# A minibinder against a GNAT acetyltransferase

A leucine flanked by a proline and a tyrosine marks the site on this target, a GNAT family acetyltransferase from Dielma fastidiosa. Histidines lie to one side of it and a methionine to the other, and a 90-residue minibinder faces them with its helices 1 and 3.

Target sequence: MQRFKMNDEINFDEVVDLYKMAGWQEYCKNLENLRFSFNNSQVKLAVYQDHHCVGFLRALTDYTSIFLIQDLLVHPLYQNRGIGSQLLAKIDEMYPRIRQKQLLCDAVMELKKFYEKNGYVEVGSYNMCSYIKLK

Starting binder: SEEEEEVDEVIDKLYNWAAKLLKKKRKQRIAEGEDEEEAEKEFKKGMKEVKKISKEYKKELLKALKESEEKFTEMAFDLYKELYEVLESQ

A model of the two together, with the target as the first chain:
């Protein structure tokens, strides 16, 4: 049975397992940093299949102006079953009035199709661009 | 059968997942200075292990599915976790 869990309901160790399975194991090399990021994110939303975390979304927000999706991942066993879209739809239900929601993702067709299906567009469509400074 | 198709779908997802993991490790080995031919050999060895383990589990996954979706799901999660540990130790 699938159910949503939020914030303090989510077990960090189960999320770490999901990161590993979803191909984000590089993020697990410094668990102290990952836990700090987890704890300092205002929005954490998970989908559980029974006792397994199979989908997870982590975001930063000021609750009015900006919603920054940092991580969105789904267990490989459950990919292509709509869990990613369910997470995004739940975010829209919970935060219907935030002025903008945004994210960065790999420039690959699969992700482009996924985010566009869920109502996201590349910023260039609004005659805007995004700037990044990497360390 | 429909049950065989469901098991095959899980096995296909597992193969794709394992290939991605092993390709990443191969890329890292080459970046760290390992000979490309030796890195390719390790990749093929890992994929052979995945194929062997998947074959051994296919009948058990089918049996578990016929008992319940819960038992099937638990076995699939355990297989992913066990295989991750094996492949990561390479």

All structures here are computed, and every effect on binding is judged from those models rather than measured. Each step makes swaps in the binder and is compared with the best design so far.

## The histidine edge and the leucine loop

Step 1. Binder E74 hydrogen-bonds to target H51 and H52, and binder Y84 rests on target K20 and M21. True or false: E74D/Y84S leaves binding about the same?

Prediction: False; it binds worse. No reliable bound structure emerges. Serine probably cannot cover the surface that the tyrosine ring did, though either swap could contribute.

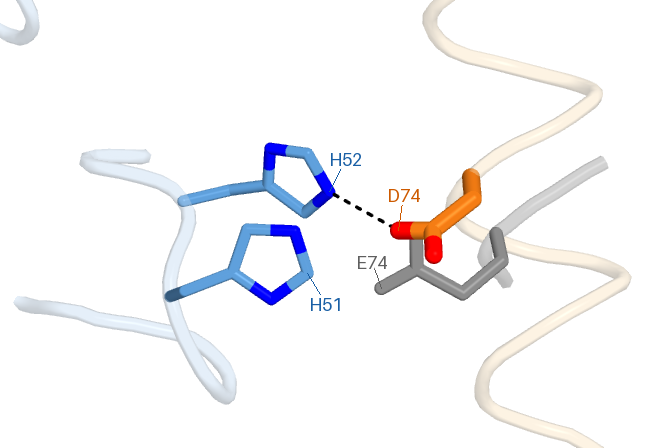
E74D beside target H51 and H52, with the old side chain gray, the new one orange and target residues blue. Each close-up shows one of several predicted models, with close polar atoms joined by dashes; a bond that most other predictions lack is treated as absent in the text.

Step 2. Binder K13 lies against target L77 and hydrogen-bonds to its backbone, close to the like charge of target R81. Binder K24 grazes target G23 and Q25. What does K13I/K24V do to binding?

Prediction: It weakens binding greatly, and the binder's placement becomes uncertain. Isoleucine has no side-chain donor, so losing the backbone bond may cost more than removing the repulsion saves.

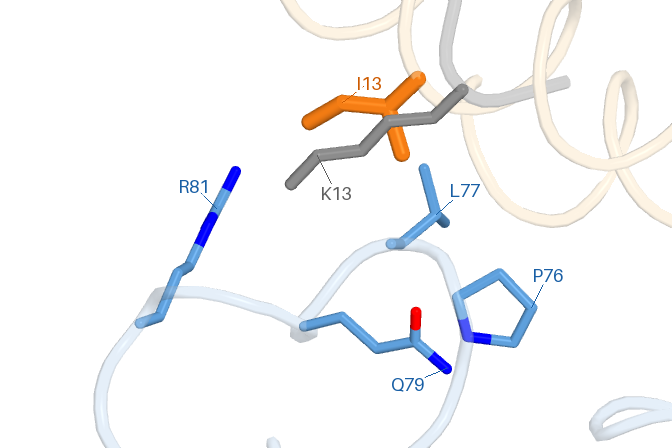
K13I with target P76, L77, Q79 and R81.

Step 3. Next to E74, binder F77 nestles among target H52, V54, H75, L77 and Y78. Could E74A/F77V boost affinity?

Prediction: No, it likely reduces it sharply, with no dependable model of the complex. Alanine cannot make the histidine bonds, and valine is probably too small to fill the ring's place.

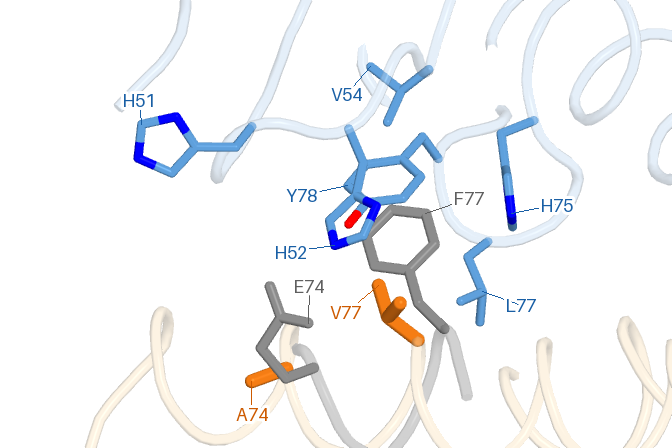
F77V and E74A with target H51, H52, V54, H75, L77 and Y78.

Step 4. Binder E34 sits in a loop with no lasting target contact, while E74 both bonds to the histidines and leans on target H52. How does E34V/E74D compare?

Prediction: It outperforms the starting design, and both swaps carry forward. D74 keeps its bonds to target H51 and H52 without leaning on the latter, and V34 stays clear of the target. The contacts do not explain the gain, but aspartate seems acceptable here, which points to Y84S in step 1.

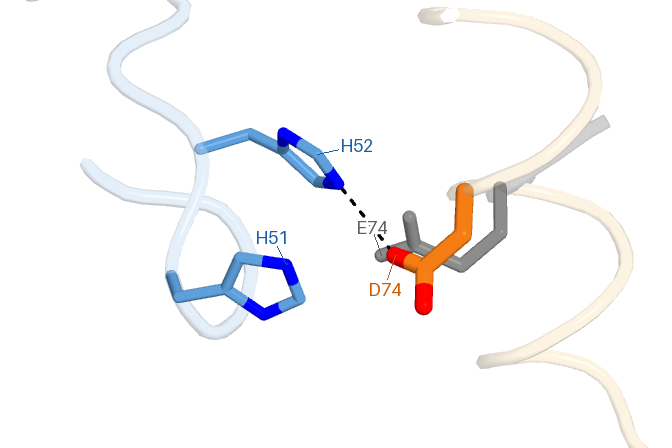
E74D next to target H51 and H52.

Step 5. Binder D74 bonds to both histidines, and binder E88 just brushes target Q25. True or false: D74E/E88L binds about as well as the best design so far?

Prediction: False; it binds worse. E74 bonds to and rests on target H52 but misses H51, while L88 still only brushes target Q25. The shorter acid may fit better, although glutamate reached both histidines in the starting design.

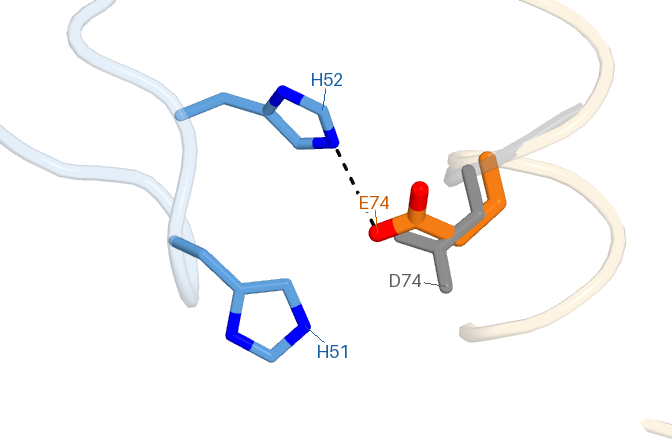
D74E against target H51 and H52.

## The flank of helix 1 and the rings of helix 3

Step 6. Binder L21 skims target Q25, and binder K24 now hydrogen-bonds to the backbone of target G23. What does L21Q/K24T do?

Prediction: It weakens binding severely and leaves no convincing bound arrangement. Threonine is probably too short for that bond, and both new residues may support helix 1 less well.

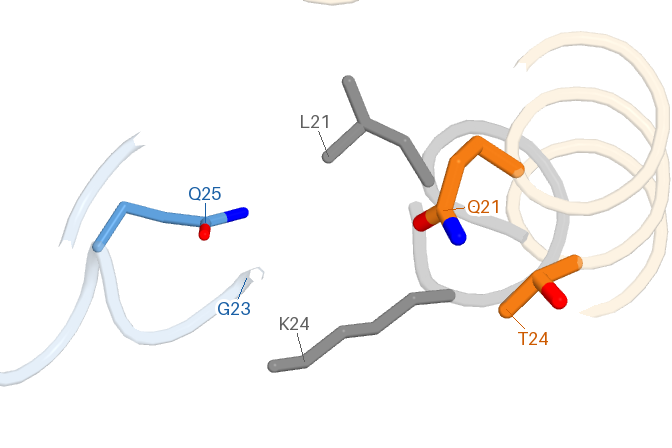
K24T and L21Q near target G23 and Q25.

Step 7. Binder F77 fills the hollow between target H52, V54, H75, L77 and Y78, and binder Y84 covers target K20 and M21. Could F77Y/Y84L strengthen binding?

Prediction: No, it likely reduces binding a great deal. Y77 touches only target H52 and H75, and binder K13 loses its backbone bond. L84 keeps the old partners, and a new salt bridge from binder E88 to target K20 does not make up the difference. The added hydroxyl may keep ring 77 from seating properly.

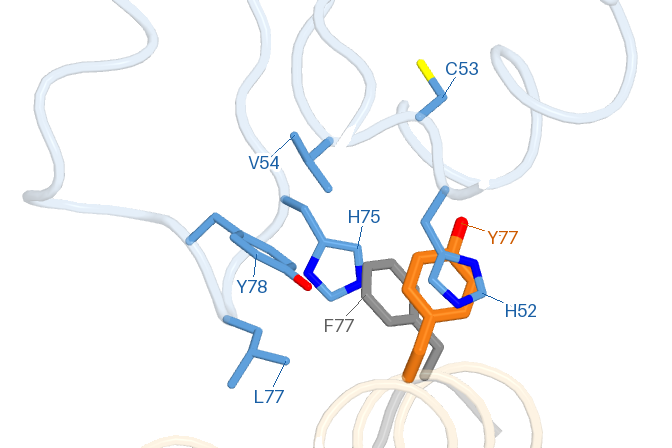
F77Y among target H52, C53, V54, H75, L77 and Y78.

Step 8. Binder L65, in helix 2, makes no steady target contact, and binder Y80 lies on target H75, P76 and L77. How does L65A/Y80F compare?

Prediction: It surpasses the best design so far, and both swaps are kept. F80 has the same partners, and A65 stays off the target. Binder K13 regains contact with target L77, and binder E70 is no longer near the like charge of target D50. This largely nonpolar patch may have no use for a hydroxyl, though L65A could also matter.

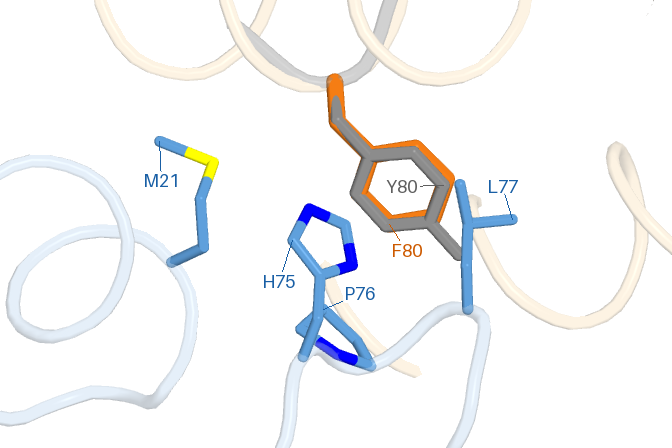
Y80F with target M21, H75, P76 and L77.

## The patch between the methionine and the proline

Step 9. Binder L21 grazes target Q25, and binder F80 covers target H75, P76 and L77. True or false: L21Y/F80I makes little difference?

Prediction: False; it binds better, and both swaps carry forward. Y21 still only grazes target Q25. I80 keeps target H75 and P76 but trades L77 for M21, while binder L14 replaces V10 against target L77. Binder F77 leaves target V54. A compact, branched side chain at 80 may let the helices settle more favorably.

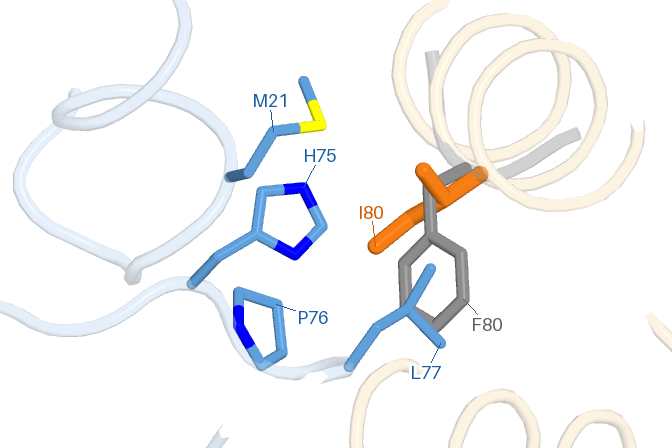
F80I with target M21, H75, P76 and L77.

Step 10. Binder Y21 is barely in reach of target Q25, and binder I80 spans target M21, H75 and P76. What does Y21M/I80F do?

Prediction: It weakens binding markedly. The binder's new methionine finds no steady partner, and F80 shifts from target M21 back to L77. The contacts alone do not account for so large a drop; position 21 may also help shape the binder.

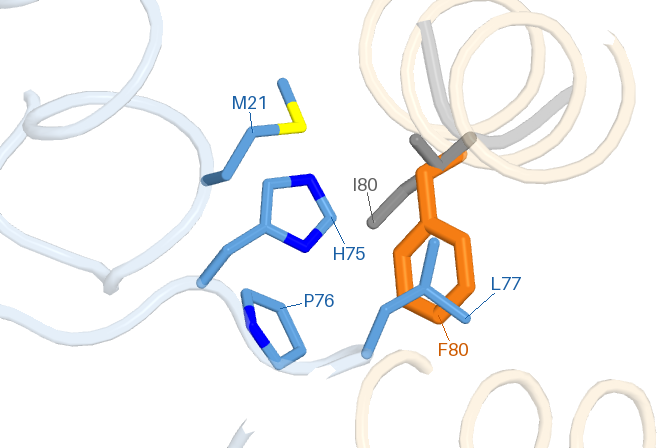
I80F beside target M21, H75, P76 and L77.

Step 11. Binder D74 holds target H51 and H52, and binder I80 reaches target M21. Could D74E/I80F raise affinity?

Prediction: No, it likely lowers it. E74 again misses target H51, F80 leaves target M21, and binder L14 comes off target L77. Binder V10 and A76 meet that leucine instead, apparently without compensating.

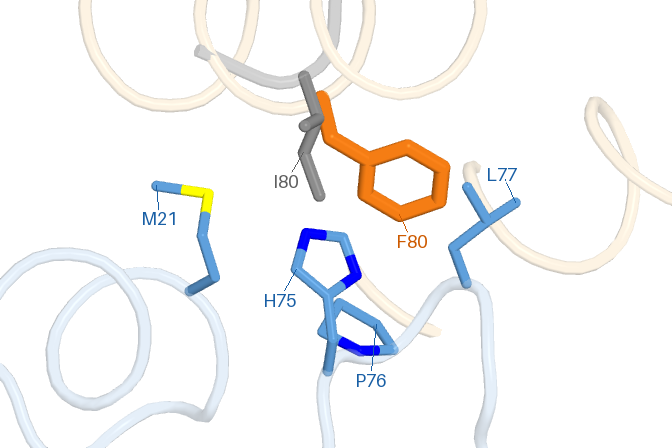
I80F facing target M21, H75, P76 and L77.

Step 12. Binder I80 and Y84 share target M21, with Y84 also on target K20. How does I80F/Y84L compare?

Prediction: It falls short of the best design so far. F80 keeps target M21 this time, and L84 retains both partners. Binder E9 gains a salt bridge to target R81, but binder K81 loses its bridge to target D17, and binder L14 leaves target L77. Touching the methionine is evidently not enough.

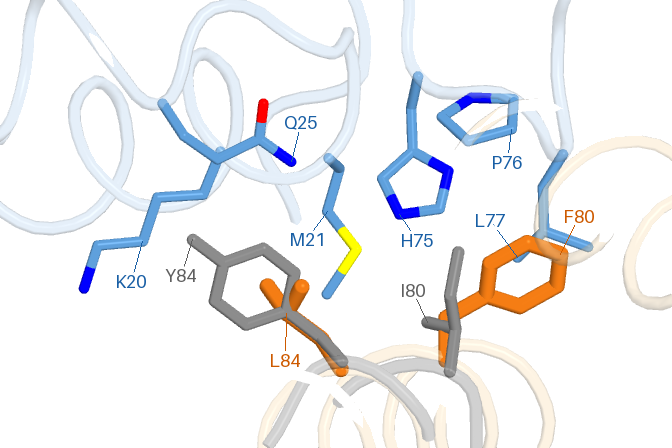
I80F and Y84L with target K20, M21, Q25, H75, P76 and L77.

Step 13. Binder I80 sits on target M21, H75 and P76, and binder K81 pairs with target D17. True or false: I80F/K81N binds about equally well?

Prediction: False; it binds worse. N81 merely brushes target M21, and F80 moves toward target L77 as binder L14 leaves it. A short, neutral amide cannot replace the salt bridge, and a new one from binder E9 to target R81 seems not to offset the losses.

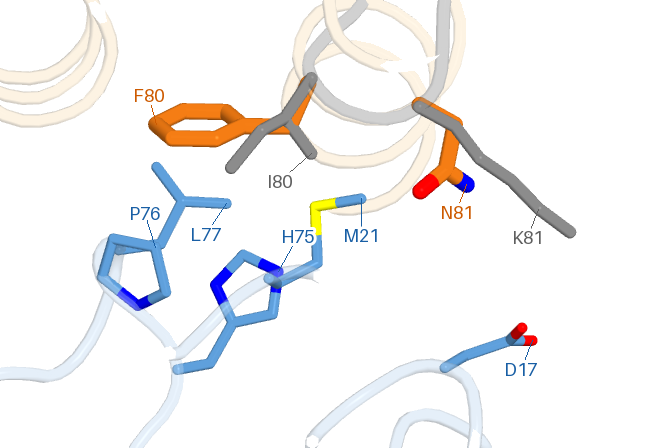
I80F and K81N with target D17, M21, H75, P76 and L77.

Step 14. Binder F77 contacts target H52, H75, L77 and Y78, and binder I80 contacts target M21, H75 and P76. What does F77L/I80V do?

Prediction: It weakens binding substantially. The binder's new leucine misses target L77, V80 trades target P76 for L77, and binder D74 loses target H51. Shrinking both neighbors probably leaves the center underfilled.

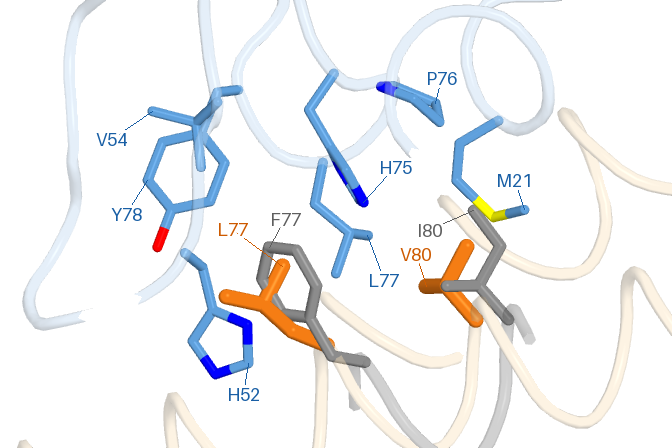
F77L and I80V with target M21, H52, V54, H75, P76, L77 and Y78.

Step 15. Binder K24 now just grazes target G23, and binder I80 lies between target M21 and P76. Could K24M/I80F improve binding?

Prediction: No, it likely reduces it. M24 only skims target Q25, F80 leaves target M21, and binder V10 again replaces L14 on target L77. Every pairing with I80F has fared worse, which suggests a preference for isoleucine, although the swap is never made alone.

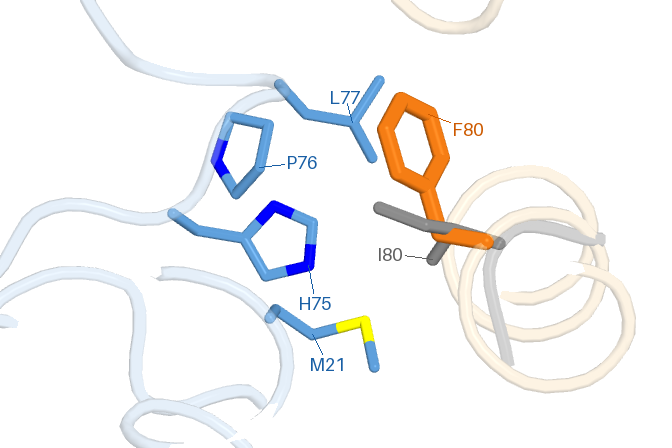
I80F over target M21, H75, P76 and L77.

## The charged rim and its neighbors

Step 16. Binder K81 forms a salt bridge with target D17, and binder E88 lightly touches target Q25. How does K81N/E88L compare?

Prediction: It trails the best design so far. L88 settles on target W24 and Q25, and binder W17 on target M21, but N81 has no bridge. The added packing seems worth less than the charge pair.

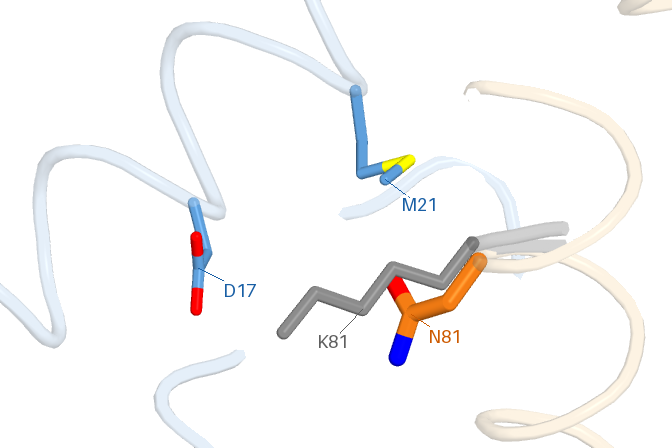
K81N near target D17 and M21.

Step 17. Binder K13 and F77 both touch target L77, with K13 also bonded to its backbone and near target R81. True or false: K13E/F77L leaves binding level?

Prediction: False; it binds worse. E13 hardly reaches target L77, and the binder's new leucine misses it. Binder D74 loses both histidine bonds and nears the like charge of target D50. Glutamate might seem suited to an arginine neighbor, but it forms no bridge and cannot donate the backbone bond.

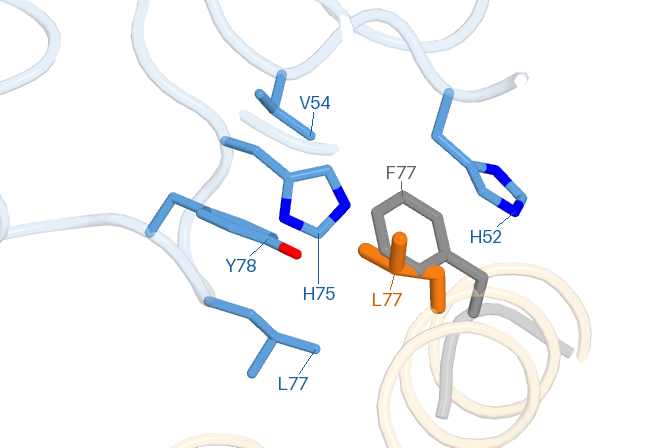
F77L with target H52, V54, H75, L77 and Y78.

Step 18. Binder A76 barely meets target L77, and binder K81 bridges to target D17. What does A76Y/K81Y do?

Prediction: It weakens binding drastically, with no trustworthy placement of the binder. A bulky ring at 76 may crowd the loop, while tyrosine at 81 gives up the positive charge.

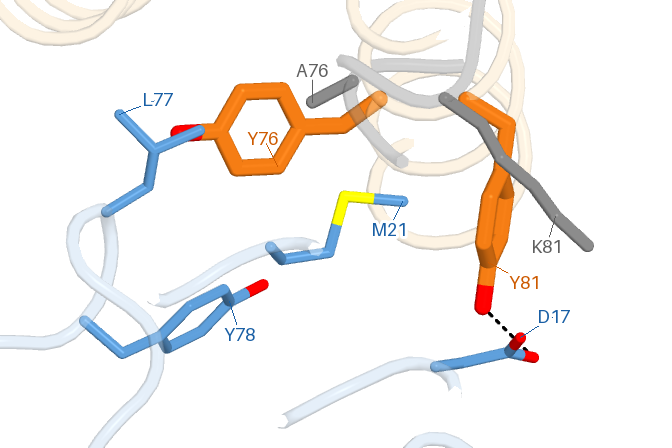
K81Y and A76Y with target D17, M21, L77 and Y78.

## The whole interface

The best design is the one from step 9, which differs from the start by L21Y/E34V/L65A/E74D/Y80I. It is predicted to bind far better, with a confidently modelled interface.

Final binder: SEEEEEVDEVIDKLYNWAAKYLKKKRKQRIAEGVDEEEAEKEFKKGMKEVKKISKEYKKELLKAAKESEEKFTDMAFDLIKELYEVLESQ

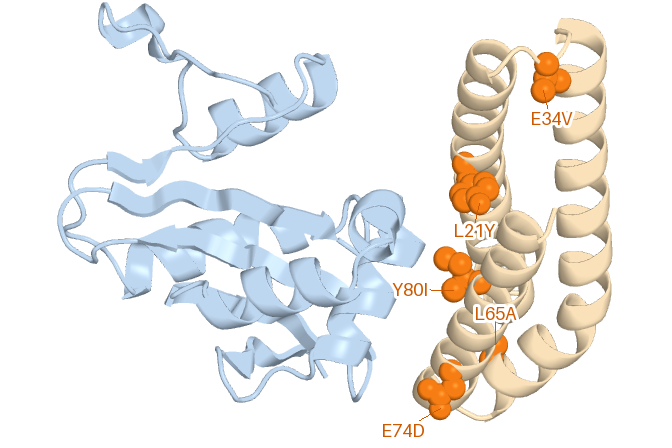
The final complex, with the target pale blue, the binder pale orange and side chains that differ from the start as orange spheres.

What does this target want from a binder? Because the swaps come in pairs, single-position preferences are inferences. The predictions favor a nonpolar center around the target's H75 to Y78 loop: phenylalanine at binder 77, isoleucine at binder 80 reaching target M21, and binder L14 against target L77. Binder W17, never varied, rests on target P76 and bonds to the backbone of target M21, while binder Y84 covers target K20 and M21.

Around that center, they favor aspartate at binder 74 for target H51 and H52, lysine at binder 13 for the backbone of target L77, and lysine at binder 81 for target D17. They disfavor shrinking or adding a hydroxyl to binder F77, shrinking binder Y84, replacing lysine 13, 24 or 81, and probably adding bulk at binder 76.